User: The target is a winged helix-turn-helix domain-containing protein from Syntrophoarchaeum.

Target sequence: MEERIGITAGKVWHLLSERGELALTNIVKEIDEPPSMVYMAIGWLAREGKLEFMASRRGRGQRVVLKGW

Starting antibody Fv, numbered sequentially along each chain: VH: EVQLVESGGDLVKPGGSLKLSCAASGFTFSKKQMSWVRQTPDKRLEWVATIGSSGGTTYYPDTVKGRFTISRDNAKNTLYLQMSSLKSEDTAMYYCTRLSVVGSSGMQVFLYWGQGTSVTVSS VL: NIMMTQSPSSLAVSAGEKVTMNCKSSQSLLSDFQGKNVLAWYQQKPGQSPKLLIYWASTRYSGVPDRFTGSGSGTDFTLTISSVQTEDLAVYYCHQSLEGSSITFGGGTKLEIK

Predicted complex (target, then binder):
């Protein structure tokens, strides 16, 4: 479980590095892992201080970038 | 084959404006971050701007912040740089680059460069 | 901003000689999450745009000859050419992308062949 969360966190990092910014729901949709695993990985990265969350102006939930980006 | 073709470089006077374009082909443009990097006459390389794949985020160094605007049209596969309040220090070859990610955990690098378009700011 | 300083600014060597050039950053380039130094080296031959040689401080990009070796960590990095060829005439730049909101290059090292 914890090992798979770490692997999934690496996939989230790589995707955000490539795109710059994505809606939270699009991150979950685009990664080939179960949605629950992707959310846990996003939570892990957030707890480590690696993510920044921003509100969408159009009310589409949150957008995510790598911190310092 | 990835191709990046810059255009719009010109001679302009200090205080003037200029808009550069970059036509992209050979990859899914809407899924890649894009950047401008310039090379001054003394051969120094300076990063100028980066734009996220959707156009929602932009980044600039302090040297151009407030004077330059990076933008993109994903329907036309085209990157832009609007330059205003130009100074002699902005004289450079301007390269369009694709911000690429290499390695499994991802390092951002500039893999693909155009041939550049020349901007000269002179009285 | 992370300042990048290259030395020497230029050097001239004969073909077959070993060349070492240095890049120093104002702060560590080691990413705590990735566990690697976020430093790249580029080669720019006369009349060409820059080309990637090395990423992660020491990993050769595809197609780069074995004579190019990157080393170092933290704030001090080195590019070594073990046996210089005439086609290696270029300016070499180091580059950091530790944070995508601030990307900087070194001032370059010009390599000339006597």
């Amino acid at each position: 479980m914890e090992e798979r969360i770490g692997i999934t966190a690496g996939k989230v990092w790589h995707l955000l590095s490539e795109r710059g910014e994505l809606a939270l729901t699009n991150i979950v949709k685009e990664i080939d892992e179960p949605p629950s695993m992707v959310y846990m990985a996003i939570g892990w990265l957030a707890r480590e201080g690696k993510l920044e969350f921003m509100a969408s102006r159009r009310g589409r939930g949150q957008r995510v970038v790598l911190k310092g980006w | 084959e990835v191709q990046l073709v810059e255009s719009g470089g010109d001679l302009v006077k200090p205080g003037g404006s200029l808009k550069l374009s970059c036509a992209a082909s050979g990859f899914t443009f809407s899924k890649k971050q894009m950047s401008w990097v310039r090379q001054t006459p003394d051969k120094r390389l300076e990063w100028v701007a980066t734009i996220g794949s959707s156009g929602g985020t932009t980044y600039y160094p302090d040297t151009v912040k407030g004077r330059f605007t990076i933008s993109r049209d994903n329907a036309k596969n085209t990157l832009y740089l609007q330059m205003s309040s130009l100074k002699s220090e902005d004289t450079a070859m301007y390269y369009c680059t694709r911000l690429s990610v290499v390695g499994s955990s991802g390092m951002q690098v500039f893999l693909y460069w155009g041939q550049g378009t020349s901007v000269t700011v002179s009285s | 901003n992370i300042m990048m300083t290259q030395s020497p600014s230029s050097l001239a060597v004969s073909a077959g000689e070993k060349v070492t050039m240095n890049c120093k950053s104002s702060q560590s380039l080691l990413s705590d999450f990735q566990g690697k130094n976020v430093l790249a080296w580029y080669q720019q031959k006369p009349g060409q745009s820059p080309k990637l040689l090395i990423y992660w401080a020491s990993t050769r990009y595809s197609g780069v000859p074995d004579r190019f070796t990157g080393s170092g960590s933290g704030t001090d990095f080195t590019l070594t050419i073990s046996s210089v060829q005439t086609e290696d005439l270029a300016v070499y730049y180091c580059h950091q992308s530790l944070e995508g909101s601030s990307i900087t290059f070194g001032g370059g090292t010009k390599l000339e062949i006597k």

Expert: Every structure and outcome here is a computed view of the interface, with nothing measured in a lab.

User: With H: and L: marking the binder's heavy and light chains, and target residues unprefixed, how does predicted binding shift, if at all, with H:S54L/H:G103K/L:L98Y?

Expert: It shifts downward. In CDR-H2, H:S54 only grazes R63, whereas leucine packs against E21 and L22 and makes a backbone hydrogen bond to E21. H:K103 gains a backbone hydrogen bond to H14, and L:Y98 brushes W69. These added contacts don't explain the decline, and the starting design remains the baseline.

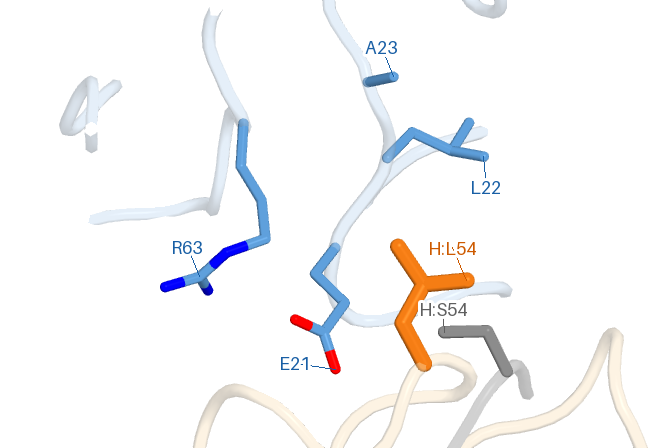
H:S54L near E21, L22 and R63, with the old side chain gray, the new one orange and target residues blue. In every panel, a dashed line is a polar contact in that particular model; the description keeps to bonds found in a majority of the models.

User: What's the predicted effect of H:S53N/H:S54D/H:G56R/L:F33V?

Expert: Negative. H:D54 forms a salt bridge with R63, but H:R56 brings positive charge close to R57 and R63. H:N53 keeps the backbone pairing with R19 while losing serine's additional hydrogen bond. In CDR-L1, L:F33 covers A9, G10, W13 and L45, whereas the smaller valine reaches only W13 and K50. Any of these costs could outweigh the salt bridge.

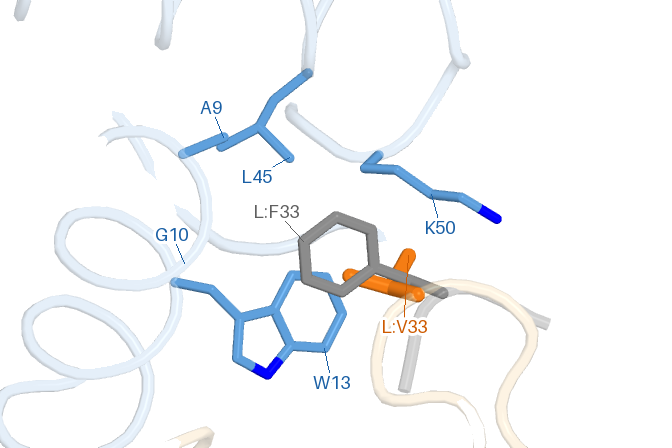
L:F33V with the target's A9, G10, W13, L45 and K50.

User: What verdict would you give H:S54T/H:T57P/L:E99S?

Expert: Favourable; predicted binding goes up, and this becomes the baseline. H:T57 rests only on E21, while proline packs against G20, E21 and V65, and nearby H:G56 gains a backbone pairing with E21. H:T54 and L:S99 make only glancing contact. Proline's rigid ring may settle CDR-H2 against this target loop, though the trial cannot single out one mutation.

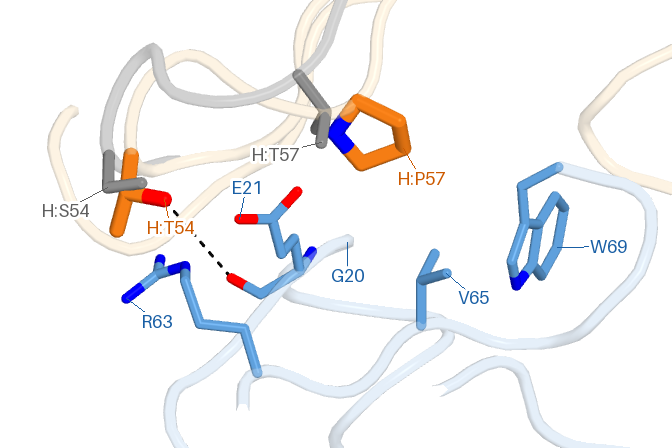
H:T57P and H:S54T beside G20, E21, R63 and V65.

User: How does binding shift with L:F33R?

Expert: It is predicted to shift downward. Arginine keeps the contact with W13 but gives up phenylalanine's packing on A9, G10 and L45. Elsewhere H:T54 gains a hydrogen bond to R63, while H:Q33 loses its backbone pairing with E18 and H:V101 leaves S17. In this pose, the aromatic ring seems to suit the largely nonpolar patch better.

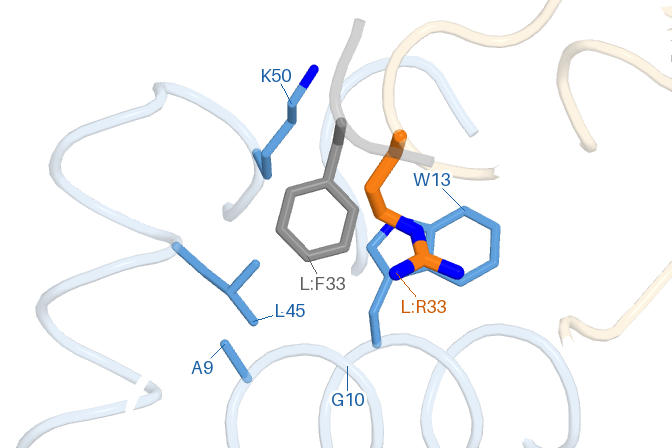
L:F33R beside A9, G10, W13 and L45.

User: What's the effect of H:K31D/H:T54V/H:G103R/L:S99M?

Expert: Strongly negative in the prediction, which finds no reliable placement for the binder. In the baseline, H:K31 packs against R19 and makes a backbone hydrogen bond to it despite their like charges, and the other mutated positions only skim the target. Aspartate might seem a natural partner for R19, but without a dependable structure the cause stays unknown.

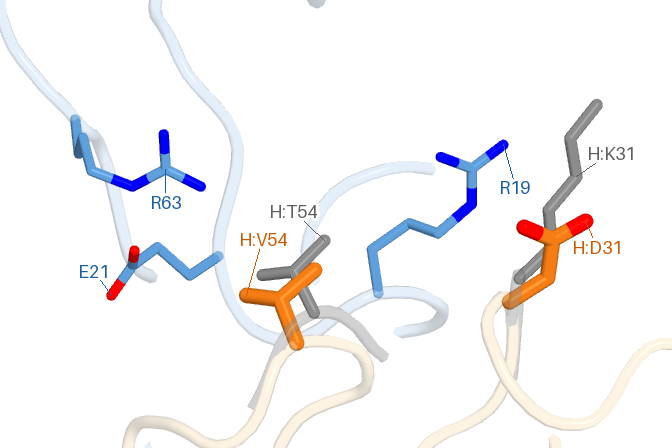
H:K31D and H:T54V with R19, E21 and R63.

User: What's your verdict on L:G100A?

Expert: Unfavourable; predicted binding goes down. This CDR-L3 glycine has no consistent target contact, and alanine's methyl group packs against W69. However, H:G56 loses its backbone pairing with E21, so the local gain may come at the expense of the fit at CDR-H2.

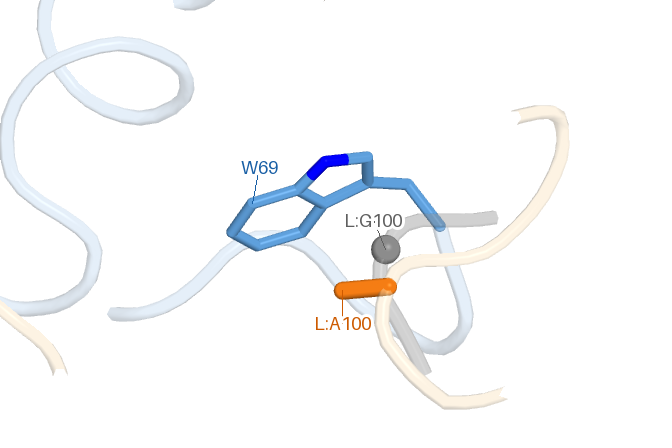
L:G100A next to the target's W69.

User: How does binding shift with H:T54Y/H:V101H/H:G103S?

Expert: It shifts sharply downward in the prediction. In CDR-H3, H:V101 packs against the helix residues H14, S17 and E18. Histidine still packs on H14 and E18, and hydrogen-bonds to S17 and the H14 backbone. H:Y54 reaches L22, while H:S103 loses glycine's faint contact with H14. The interface looks richer, so the contacts don't account for the fall.

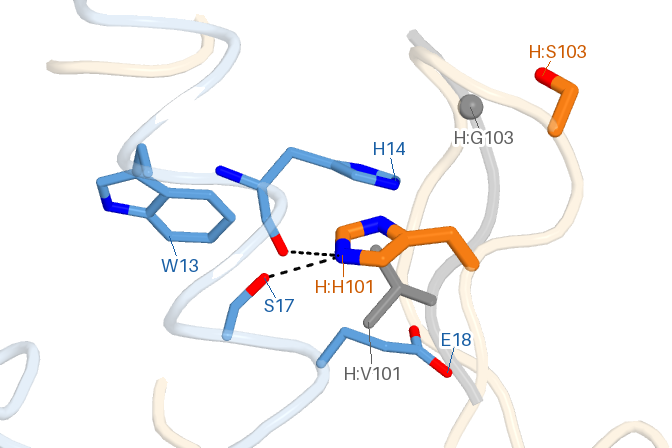
H:V101H and H:G103S beside W13, H14, S17 and E18.

User: What's the effect of H:Q108R/L:F33R/L:Q34T/L:G100A?

Expert: Positive, as predicted, making this the new baseline. The binder shifts position. H:Q108 bonds to the S17 backbone, whereas arginine packs against W69 and bonds to its backbone, and L:A100 also pairs with that backbone. L:R33 retains only W13, which L:T34 lets go. H:Q33 now reaches the E18 backbone through its side chain, and H:K32 loses its salt bridge to E18.

L:F33R and L:G100A each hurt alone, so their value appears to depend on context. The new hold on W69, the last residue of the target sequence, may be what pays for the losses.

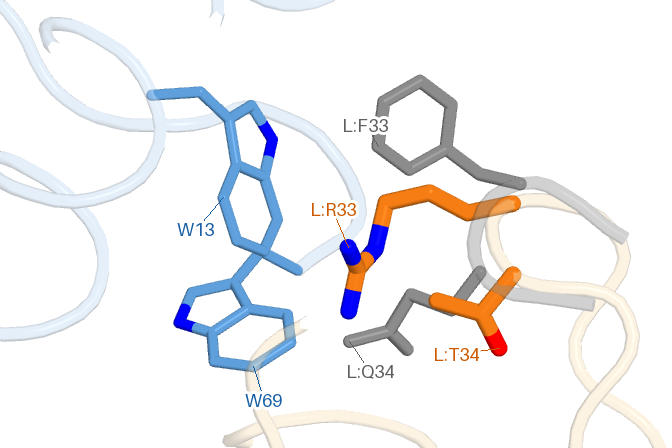
L:F33R and L:Q34T with W13 and W69, the old binder laid onto the new pose.

User: What verdict would you give H:G52A?

Expert: Very unfavourable; predicted binding drops steeply. Glycine lightly contacts R19, while alanine presses on G20 and the pose moves. H:K32 regains its salt bridge, but H:Q33 loses its packing and hydrogen bond with E18, and H:T54 trades its bond to the E21 backbone for one to the side chain. There is probably too little room here even for a methyl group.

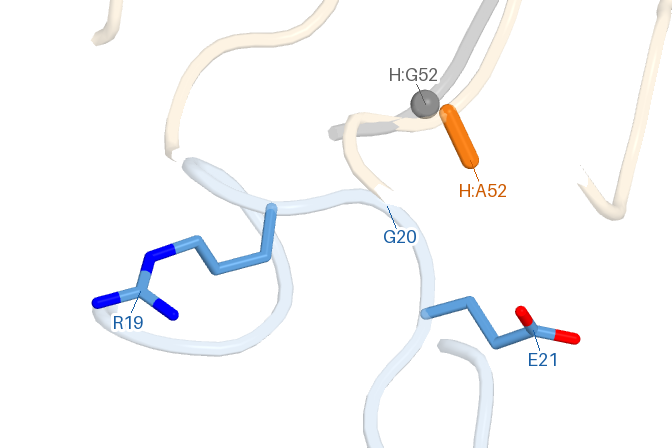
H:G52A beside R19, G20 and E21.

User: How does binding shift with H:S53R/H:S105G/H:R108Y?

Expert: Far downward in the prediction, with no trustworthy pose. The mutations replace H:S53, which packs on R19 and hydrogen-bonds to its backbone, H:R108, which holds W69, and H:S105, which just brushes W13. A long, positive side chain could fit poorly beside R19, but losing the arginine at W69 may matter as much.

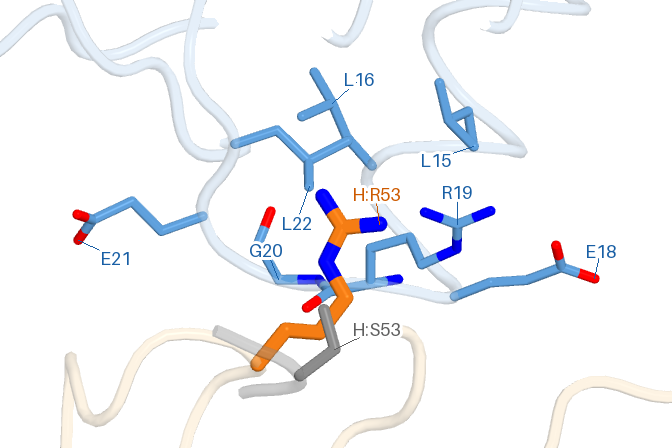
H:S53R near E18, R19, G20 and E21, the variant laid onto the earlier design's pose.

User: What's the effect of H:Q33Y/H:P57N/L:R33Y?

Expert: Strongly negative; the predicted complex has no dependable arrangement. Each replaced residue has a role in the baseline: H:Q33 bonds to the backbone of S17 and E18, H:P57 covers G20, E21 and V65, and L:R33 lies against W13. Tyrosine may be too bulky for the glutamine's place, though the three mutations cannot be separated.

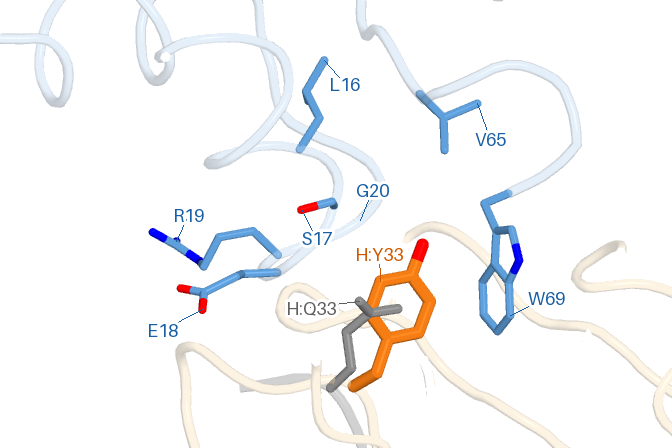
H:Q33Y with S17, E18, R19, G20 and W69.

User: What's your verdict on H:G56D/H:S105Q/L:S99A?

Expert: Very unfavourable; predicted binding goes well down. H:D56 preserves glycine's backbone pairing with E21 and adds a salt bridge to R57, but puts its negative charge beside E21. H:Q33 also loses its bond to the E18 backbone. H:Q105 and L:A99 remain marginal contacts, so repulsion at E21 is a plausible contributor.

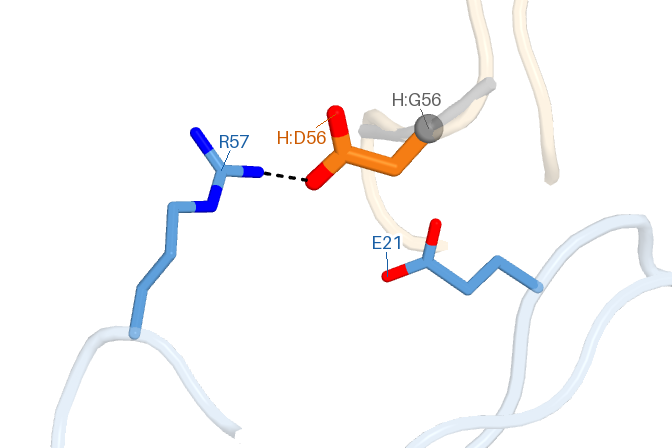
H:G56D with the target's E21 and R57.

User: How does binding shift, if at all, with H:V101I?

Expert: Predicted binding stays about level, and the baseline keeps valine. Isoleucine maintains the packing on S17 and E18 and extends to W69. The site seems to accept a slightly longer branched, nonpolar side chain without rewarding it.

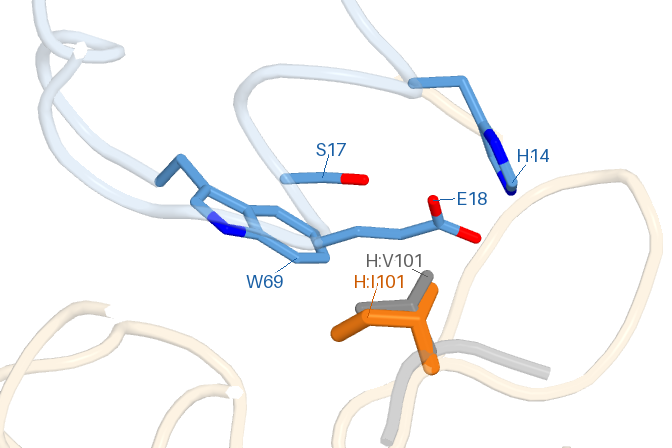
H:V101I beside H14, S17, E18 and W69.

User: What's the effect of H:Q33I?

Expert: Strongly negative, by prediction. Isoleucine in CDR-H1 still packs on E18 and R19 and adds W69, but it cannot make glutamine's hydrogen bonds to the backbone of S17 and E18. W69 gains other heavy-chain neighbours while losing H:R108. This single mutation suggests that the backbone at the end of the target's helix needs a polar partner, and that extra nonpolar packing is no substitute.

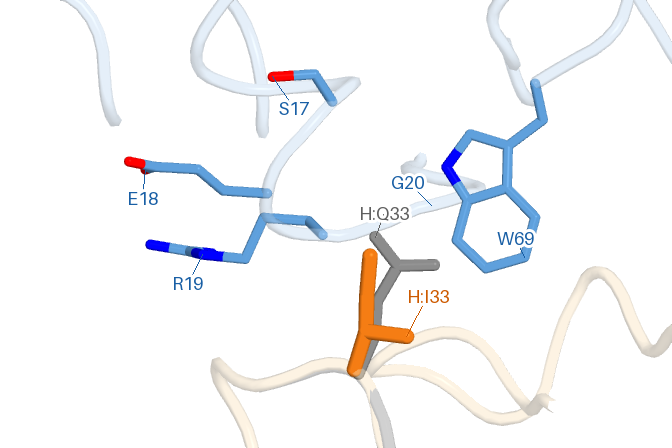
H:Q33I with S17, E18, R19, G20 and W69.

User: What verdict would you give H:S100D?

Expert: Favourable; predicted binding goes up, and the mutation joins the baseline. Neither serine nor aspartate at this CDR-H3 position makes lasting contact with the target, so contacts don't explain the gain. An effect on loop shape or overall charge is possible.

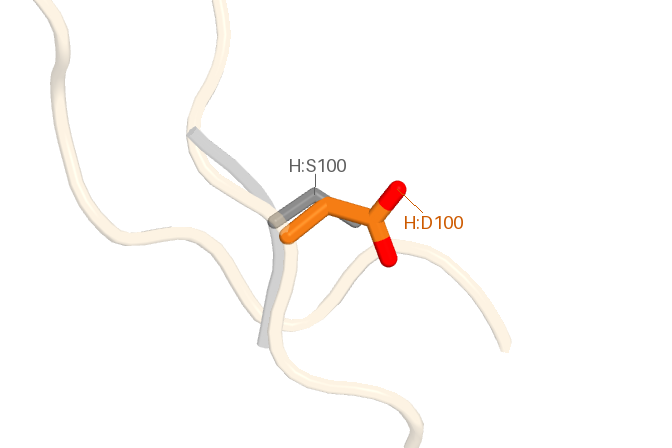
H:S100D, with no target residue close enough to be drawn.

User: How does binding shift with L:A100F?

Expert: It is predicted to shift steeply downward. Phenylalanine spreads across L66, G68 and W69, but alanine's backbone pairing with W69 disappears. H:V101 also loses contact with W69 and picks up H14. The large ring probably disrupts the close approach that the backbone bond requires.

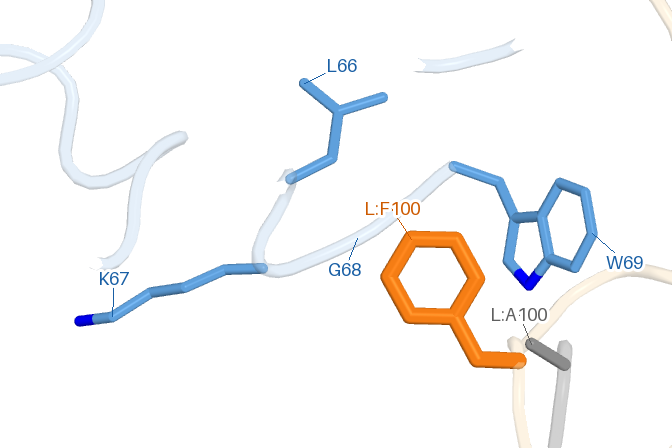
L:A100F beside L66, K67, G68 and W69.

User: What's the effect of H:K31Y/H:V101F/L:R33F?

Expert: Strongly negative in the prediction, and the binder cannot be placed with confidence. Aromatic rings replace H:K31 at R19, H:V101 at S17, E18 and W69, and L:R33 at W13. Crowding around H:101 is one possibility, but no mutation can be blamed individually, including the return to the starting phenylalanine at L:33.

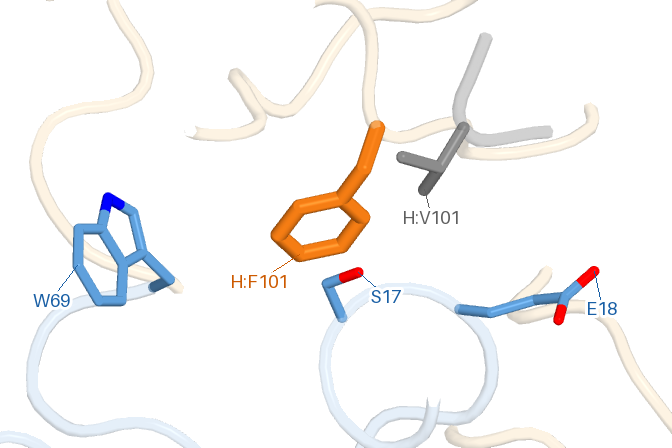
H:V101F with S17, E18 and W69.

User: Which design comes out best overall?

Expert: The baseline reached with H:S100D, which carries H:S54T/H:T57P/H:S100D/H:Q108R/L:F33R/L:Q34T/L:E99S/L:G100A. It is predicted to bind far better than the start, with a confidently modelled interface.

Its sequence: VH: EVQLVESGGDLVKPGGSLKLSCAASGFTFSKKQMSWVRQTPDKRLEWVATIGSTGGPTYYPDTVKGRFTISRDNAKNTLYLQMSSLKSEDTAMYYCTRLDVVGSSGMRVFLYWGQGTSVTVSS VL: NIMMTQSPSSLAVSAGEKVTMNCKSSQSLLSDRTGKNVLAWYQQKPGQSPKLLIYWASTRYSGVPDRFTGSGSGTDFTLTISSVQTEDLAVYYCHQSLSASSITFGGGTKLEIK

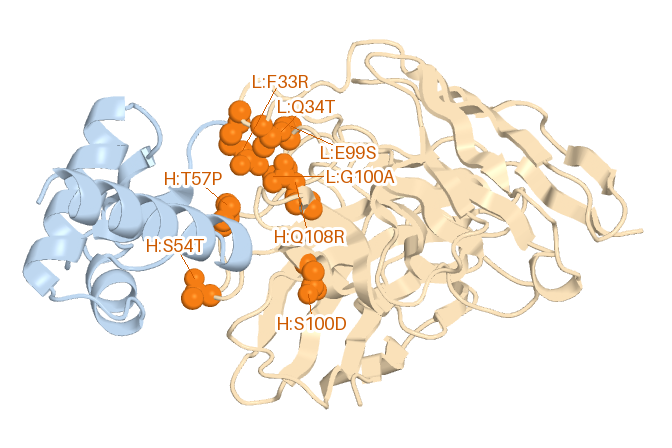
The whole final complex, with the target pale blue, the binder pale orange and side chains that differ from the start as orange spheres.

User: What does this target want from a binder?

Expert: The predictions favour a close fit to the target's backbone from S17 to E21, where a helix turns into a loop. H:Q33 supplies a polar amide for S17 and E18, while H:K31 and the small H:S53 hold R19. Glycine at H:52 leaves room for the loop, H:T54 and H:G56 bond to the E21 backbone, and H:P57 packs over G20, E21 and V65.

The other anchor is W69, met by the long side chain of H:R108 and the backbone of the small L:A100. A branched, nonpolar valine or isoleucine at H:101 sits between W69 and the helix. L:R33 covers W13, though it is favoured only alongside its companion mutations, and aspartate helps at H:100 without touching the target.

The predictions disfavour a side chain at H:52, a nonpolar replacement for H:Q33 and a bulky ring at L:100. Charge at H:56, between E21 and the target's arginines, also looks risky, although both charges appear only in combined trials. Added packing or a new salt bridge often comes with weaker predicted binding here, particularly when a hydrogen bond to the target's backbone is lost.